Fitting a nanobody to a cupin domain

How do you cover an oily protein surface without stranding polar groups away from water? That is the problem at this site, where aromatic and aliphatic side chains mix with polar ones across strands and loops. The target is an (S)-ureidoglycine aminohydrolase cupin domain-containing protein from a Planctomycetaceae bacterium, and the binder is a nanobody.

Target sequence: MSSVTMIHAYQYDLTDFPISPDLIIEGSPKSRIWIHAQSADKKVTHGVWDCTAGRFSWEYEWDEFAVTLEGGVTITPDDGEPITTSPGSFVYFPMGLKVIWQIDEYVKKSFTLRTPQPLEL

Starting nanobody: QVQLQESGGGLVQAGGSLRLSCAASGSTGAIFTMGWYRQAPGKQRELVAAISINRDTKYANSVKGRFTISRDNAANTVYLQMNSLKPEDTAVYYCNVKVLAQGFTIEDYWGQGTQVTVSS

Modelled complex:
């Protein structure tokens, strides 16, 4: 009677998820994404994302909860002090947040995001 | 922007088979769902089959058991194997891809369409 799904972190197949050139400030960051599951209404989406070294701007049009799995990133909000993540860091990005991402080598995170409208994958 | 190249349509006798292909290139996001729609003269465009990046499939009731959708994720190509074709399958078949774009929005891209004609 269980509807639980599970996958181990190394068993997902990440798909290229390019960052718009207009957002890139420095370097050639390459990101990838894998979607594990969505809620029934498709407003909550869970997956894994990774990215190589670079610097880019980002705006959150969703709420996002993330846990860093590998590497790390320095995130500088427009109106705040930078934070630097490492494996095990729990991070919340509220909707409307604007930030600069600085990745020195690599970062991988699990994410759970909530979009205002269903994300019809 | 995504460009779609469809192939494999044509004229076939009832009971015959065709295989449609659609290759996607130039993506600015992640291609999650690929599929086929069709439109017969005077009718609305309808879903024929769709396949997710995880290979979950969906079929119109009228084609179940006769059509098989598959995809090659490395090539960003979707295929529709159409067996036991009937005259009512005659339509223009359109490739559709759903791209997860930056900002977590979905963009739909459509092919130009390929004619499938099934003679009785």
């Amino acid at each position: 009677m269980s509807s639980v799904t599970m996958i181990h972190a190394y068993q997902y197949d990440l798909t290229d998820f390019p960052i718009s050139p207009d957002l890139i400030i420095e370097g050639s960051p390459k990101s990838r994404i894998w979607i594990h599951a969505q809620s029934a209404d498709k407003k909550v989406t869970h997956g894994v994302w990774d990215c190589t070294a670079g610097r880019f701007s980002w705006e959150y049009e969703w709420d996002e909860f993330a846990v860093t799995l590998e590497g790390g990133v320095t995130i500088t909000p427009d109106d705040g002090e930078p934070i630097t993540t490492s494996p095990g860091s729990f991070v919340y990005f509220p909707m409307g947040l604007k930030v600069i991402w600085q990745i020195d080598e690599y970062v991988k995170k699990s994410f759970t995001l909530r979009t205002p409208q269903p994300l019809e994958l | 922007q995504v460009q779609l190249q469809e192939s494999g349509g044509g004229l076939v006798q009832a009971g015959g088979s065709l295989r449609l292909s659609c290759a996607a290139s130039g993506s600015t996001g992640a291609i999650f769902t690929m599929g086929w729609y069709r439109q017969a003269p005077g009718k609305q465009r309808e879903l024929v089959a769709a396949i997710s990046i995880n290979r979950d499939t969906k079929y119109a009731n009228s084609v179940k058991g006769r059509f098989t959708i598959s995809r090659d994720n490395a090539a960003n190509t979707v295929y529709l194997q159409m067996n036991s074709l009937k005259p009512e399958d005659t339509a223009v078949y359109y490739c559709n891809v759903k791209v997860l774009a930056q900002g977590f929005t979905i963009e739909d891209y459509w092919g130009q369409g390929t004619q499938v004609t099934v003679s009785s």

Numbering runs sequentially along each chain, without an antibody scheme. However plausible they look, all structures and binding effects here are computed, not measured. Each candidate changes the best design so far and is compared with it.

Q: How does I53V, in CDR2, change affinity for the target?

A: It probably leaves it unchanged. The binder's Ile53 rests against the target's Thr15, while the shorter valine finds no steady partner. That contact seems dispensable here, but the starting design stays.

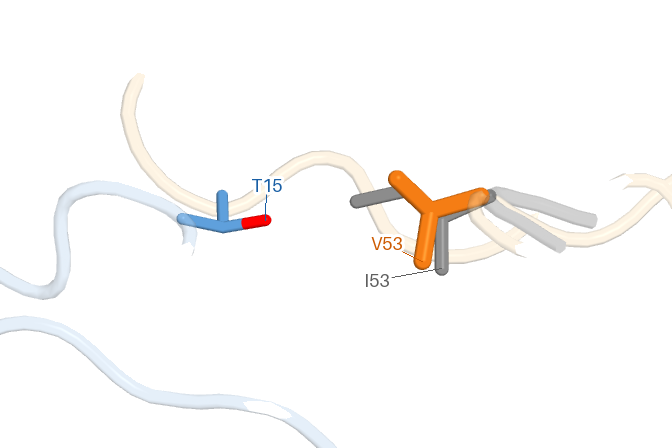
I53V near the target's Thr15, with the old side chain gray, the new one orange and target residues blue. Each close-up shows one of several predicted models, with close polar atoms joined by dashes; the discussion ignores those that don't recur across predictions.

Q: Would N54Y, next door, hurt binding?

A: No, it should help. Asn54 only grazes the target's Trp34 and Ile35. Tyrosine lies against Trp34 and hydrogen-bonds to the Ile35 backbone, plausibly because it offers both a broad ring and a polar tip. Although the binder's Phe104 loses the target's Leu119, this becomes the best design so far.

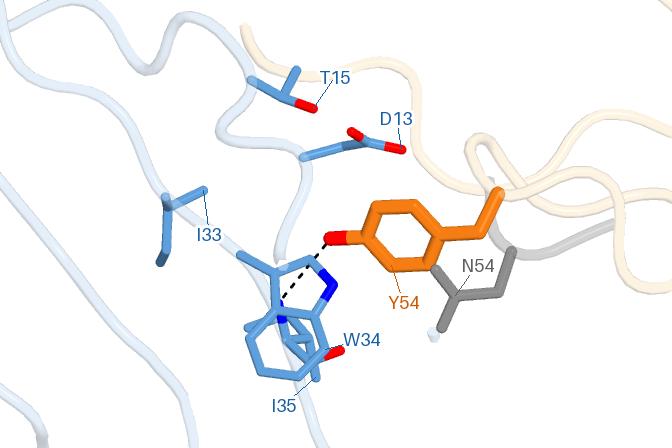
N54Y with the target's Ile33, Trp34 and Ile35.

Q: Where does a candidate with F32R, Y54N, L100V and T105S stand?

A: Far behind, by prediction, with no reliable pose. The changes undo Tyr54 and disturb Phe32 in CDR1, which covers the target's Ile35 and Leu121, and Leu100 in CDR3, which meets its Phe17, Leu119 and Leu121. Thr105 hardly participates. Charge on an oily patch may be costly, but no single change can be blamed.

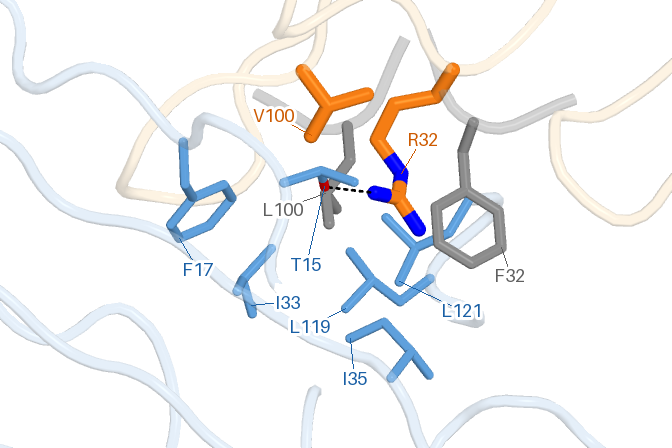
L100V and F32R with the target's Phe17, Ile35, Leu119 and Leu121.

Q: What does Y54L alone do to affinity?

A: It probably lowers it sharply, and the model cannot place the binder with confidence. Leucine lacks the ring and hydroxyl that suit the target's Trp34 and Ile35 backbone. Yet the original asparagine does yield a pose, so leucine's branched, nonpolar shape may itself fit poorly.

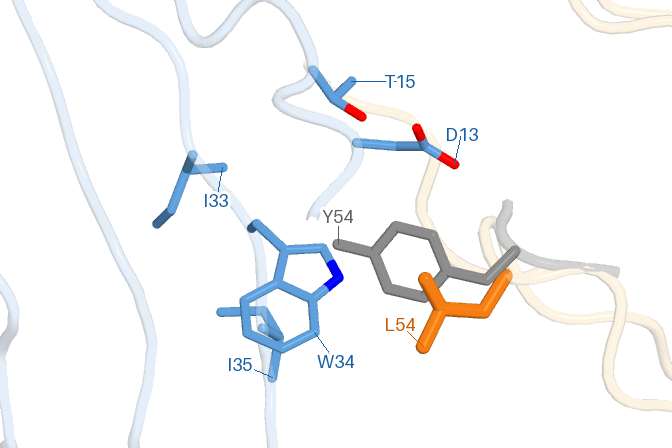
Y54L laid onto the earlier pose, beside the target's Trp34 and Ile35.

Q: Would I53T weaken the binder's hold?

A: Yes, it is predicted to hurt badly. Threonine loses the target's Thr15, while the binder's Gln102 gains Ile19. Valine loses Thr15 too without penalty, so contacts don't explain this. Polarity may matter, though valine is tried before Tyr54 arrives.

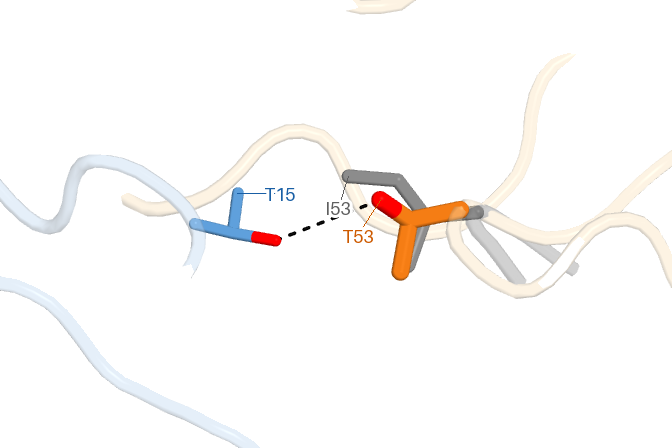
I53T beside the target's Thr15.

Q: Where does F104N, in CDR3, stand against the best design so far?

A: It is expected to fall far behind, and no dependable pose emerges. Phe104 nestles among the target's Phe17, Ile33, Trp62 and Leu113. A small polar amide presumably cannot fill that hydrophobic space.

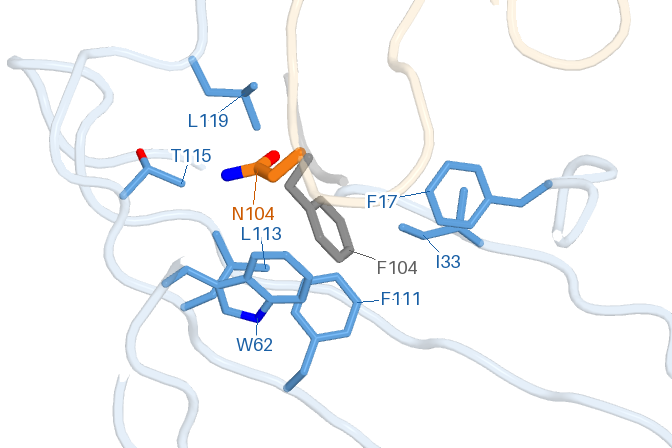
F104N laid onto the earlier pose, among the target's Phe17, Ile33, Trp62 and Leu113.

Q: How do F32D, I53V, A101V and G103F together affect affinity?

A: They probably lower it greatly, leaving the pose uncertain. Aspartate replaces the ring covering the target's Ile35 and Leu121, and position 53 shortens. Ala101 and Gly103, which only brush the target's Phe17 and Trp62 respectively, grow bulkier. Misplaced charge or crowding could be responsible.

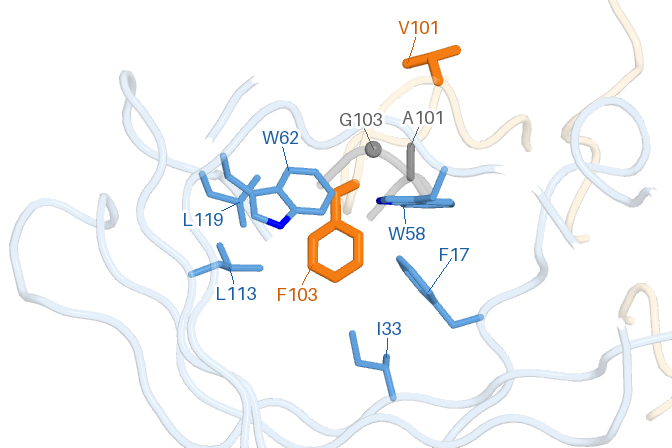
G103F and A101V with the target's Phe17, Trp58 and Trp62.

Q: Would A30L, in CDR1, hurt binding?

A: No, it should actually help. Ala30 scarcely reaches the target's Thr15, Asp16 and Phe17, whereas leucine settles against Phe17, likely burying more nonpolar surface. The binder's Gln102 also picks up the target's Ile19. Leu30 joins Tyr54 in the best design so far.

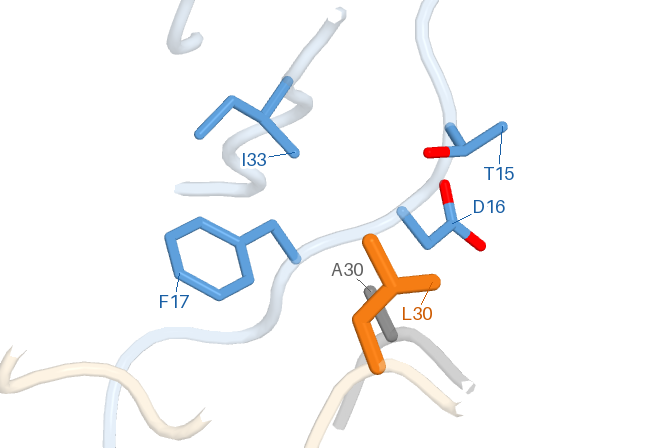
A30L with the target's Thr15, Asp16 and Phe17.

Q: Where do K98R, L100H, Q102E and T105A, all in CDR3, leave the design?

A: Far behind in predicted binding, without a trustworthy pose. Lys98 and Thr105 make only glancing contact. Histidine brings polarity to Leu100's oily seat, and glutamate puts charge where Gln102 meets the target's Ile19, Trp58 and Ser20 backbone. Either is a suspect, but neither is isolated.

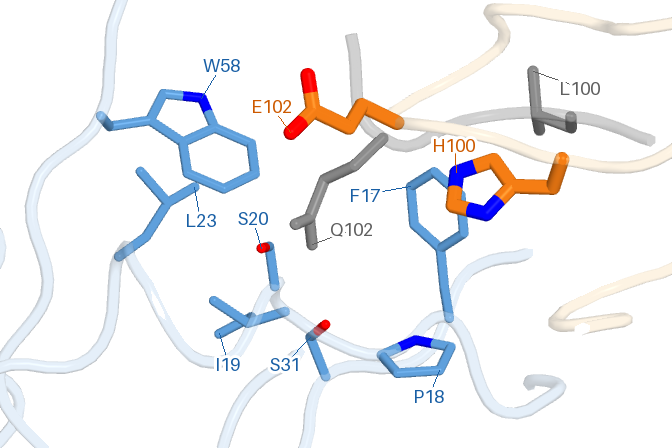
Q102E and L100H laid onto the earlier pose, with the target's Phe17, Ile19, Ser20 and Trp58.

Q: How does F32S change affinity?

A: It probably lowers it. Serine keeps the target's Leu121 but loses Ile35, and the interface shifts. The binder's Tyr54 lets go of Trp34 and Ile35, and Leu30 takes over Thr15 from Ile53. New hydrogen bonds from the binder's Thr33 and Ile53 to the Leu121 backbone apparently do not compensate. The Phe32 ring may help hold CDR2 in position.

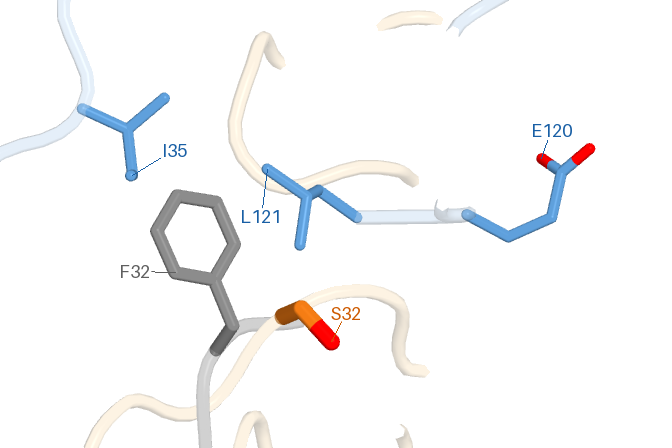
F32S with the target's Ile35, Glu120 and Leu121.

Q: Would T28D, K98R, A101Y and G103S together hurt binding?

A: No, they should help. Where Lys98 skims the target's Glu120 and Leu121, arginine hydrogen-bonds to the Leu121 backbone. Positions 28, 101 and 103 still only graze Pro18, Phe17 and Trp62, respectively. The binder's Gln102 trades its Ser20 bond for bonds to the target's Ser31 and Phe17 backbone, and now leans on Phe17, which Phe104 releases. The new bonds may explain the gain, but credit belongs to the set, and all four changes carry forward.

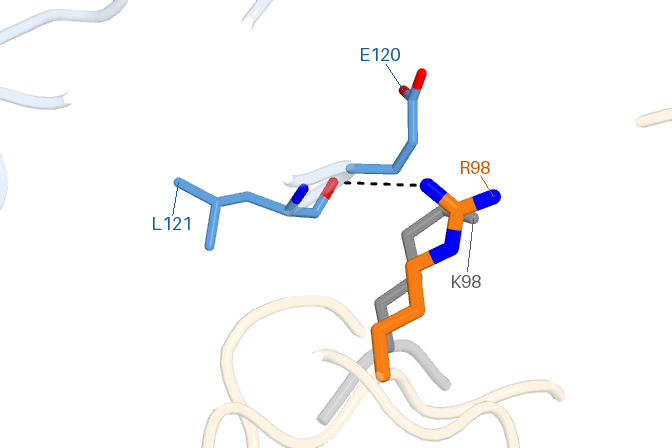
K98R beside the target's Glu120 and Leu121.

Q: Where does a candidate with D28S, Y54S, Y101A and F104L stand?

A: Far behind, the model predicts. Positions 28 and 101 remain marginal, but Ser54 has no lasting contact. Leu104 keeps the target's Trp62 and Leu113 and gains Leu119, yet loses Ile33 and Phe111. The binder's Phe32 also slips off Ile35. Losing the rings at 54 and 104 is the likeliest cause, though their shares are unknown.

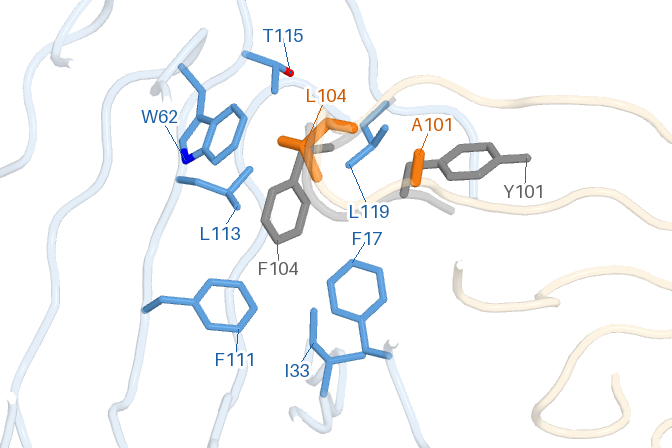
F104L and Y101A with the target's Phe17, Ile33, Trp62, Phe111 and Leu113.

Q: What do I53D, R98W, L100V and S103L do to affinity?

A: They probably reduce it steeply, and no convincing pose is found. Aspartate puts charge by the target's Thr15, tryptophan replaces the arginine bonded to Leu121, valine shortens the reach toward Phe17, and leucine adds bulk near Trp62. Any of these could contribute.

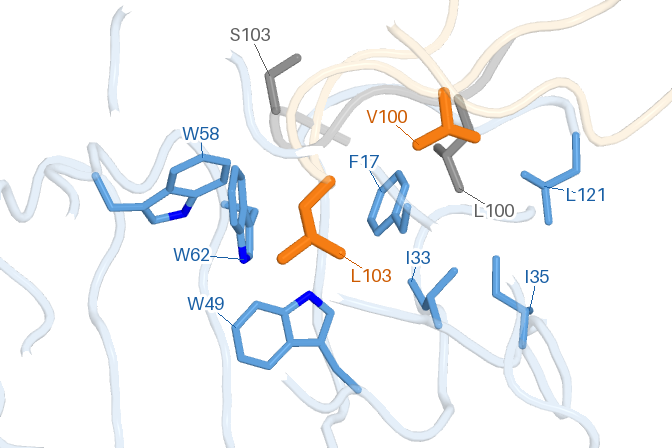
S103L and L100V laid onto the earlier pose, with the target's Phe17, Trp62 and Leu121.

Q: Would I106V, in CDR3, hurt binding?

A: No, it likely has no real effect. Valine lies against the target's Leu119, Glu120 and Leu121 just as isoleucine does, and the binder's Arg98 adds packing with Leu121. The extra carbon seems unnecessary, but with no gain Ile106 stays.

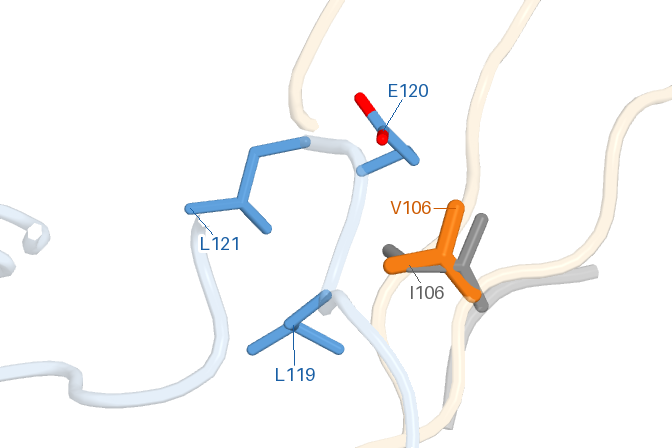
I106V with the target's Leu119, Glu120 and Leu121.

Q: Where does F104Y stand?

A: Behind, in predicted binding. Tyrosine keeps the target's Ile33, Phe111 and Leu113 and adds Phe17, but swaps packing on Trp62 for a hydrogen bond from its own backbone. The binder's Leu100 loses Leu119. The added hydroxyl may sit awkwardly in this oily pocket, so Phe104 stays.

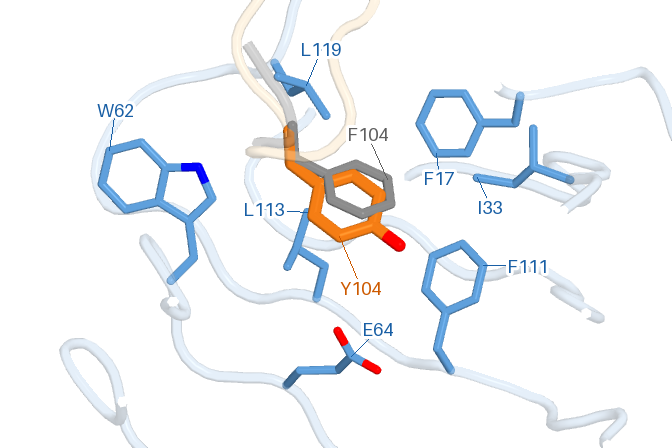
F104Y among the target's Phe17, Ile33, Trp62, Phe111 and Leu113.

Q: How do I31V, Q102S, S103D and I106V change affinity?

A: They probably leave it about the same, and are not kept. Position 31 stays off the target, and 103 still just brushes Trp62. Ser102 retains Trp58 but gives up Phe17, Ile19 and glutamine's hydrogen bonds, while Val106 loses Leu121. The binder's Phe104 regains Phe17, which may compensate, or those bonds may matter less than they appear to.

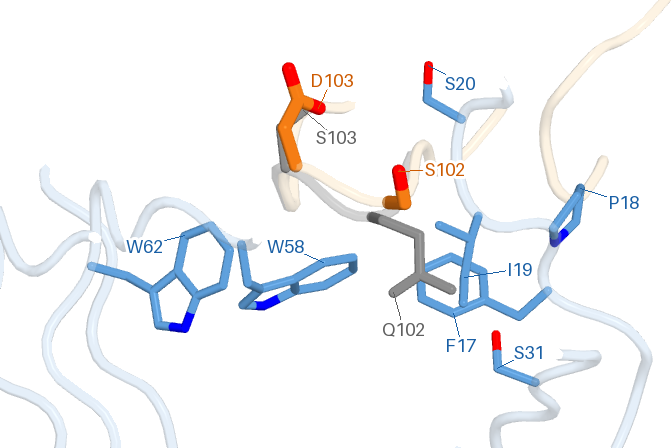
Q102S and S103D with the target's Phe17, Ile19, Ser31, Trp58 and Trp62.

The best design overall carries T28D, A30L, N54Y, K98R, A101Y and G103S. It is predicted to bind far better than the start, with moderate confidence in the modelled interface.

Final nanobody: QVQLQESGGGLVQAGGSLRLSCAASGSDGLIFTMGWYRQAPGKQRELVAAISIYRDTKYANSVKGRFTISRDNAANTVYLQMNSLKPEDTAVYYCNVRVLYQSFTIEDYWGQGTQVTVSS

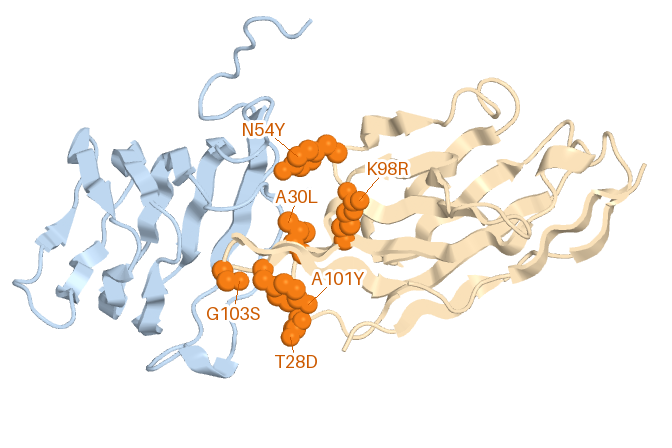
The final complex, with the target pale blue, the binder pale orange and side chains that differ from the start as orange spheres.

What does this target want? The predictions favor binder rings in three places: Phe104 among the target's Ile33, Trp62, Phe111 and Leu113; Phe32 over Ile35 and Leu121; and Tyr54 against Trp34, bonded to the Ile35 backbone. Around them they favor aliphatic side chains: Leu30 on Phe17, isoleucine or perhaps valine at 53, and isoleucine or valine at 106. Leu100 bridges Phe17, Leu119 and Leu121, though it is never changed alone.

Arg98 and Gln102 supply hydrogen bonds, but arginine's benefit is not isolated, and glutamine appears replaceable in at least one combination. The predictions argue against serine at 32, threonine at 53, leucine at 54, and asparagine or even tyrosine at 104. Charge at 32 or 53 looks risky too, although that evidence comes only from combined changes.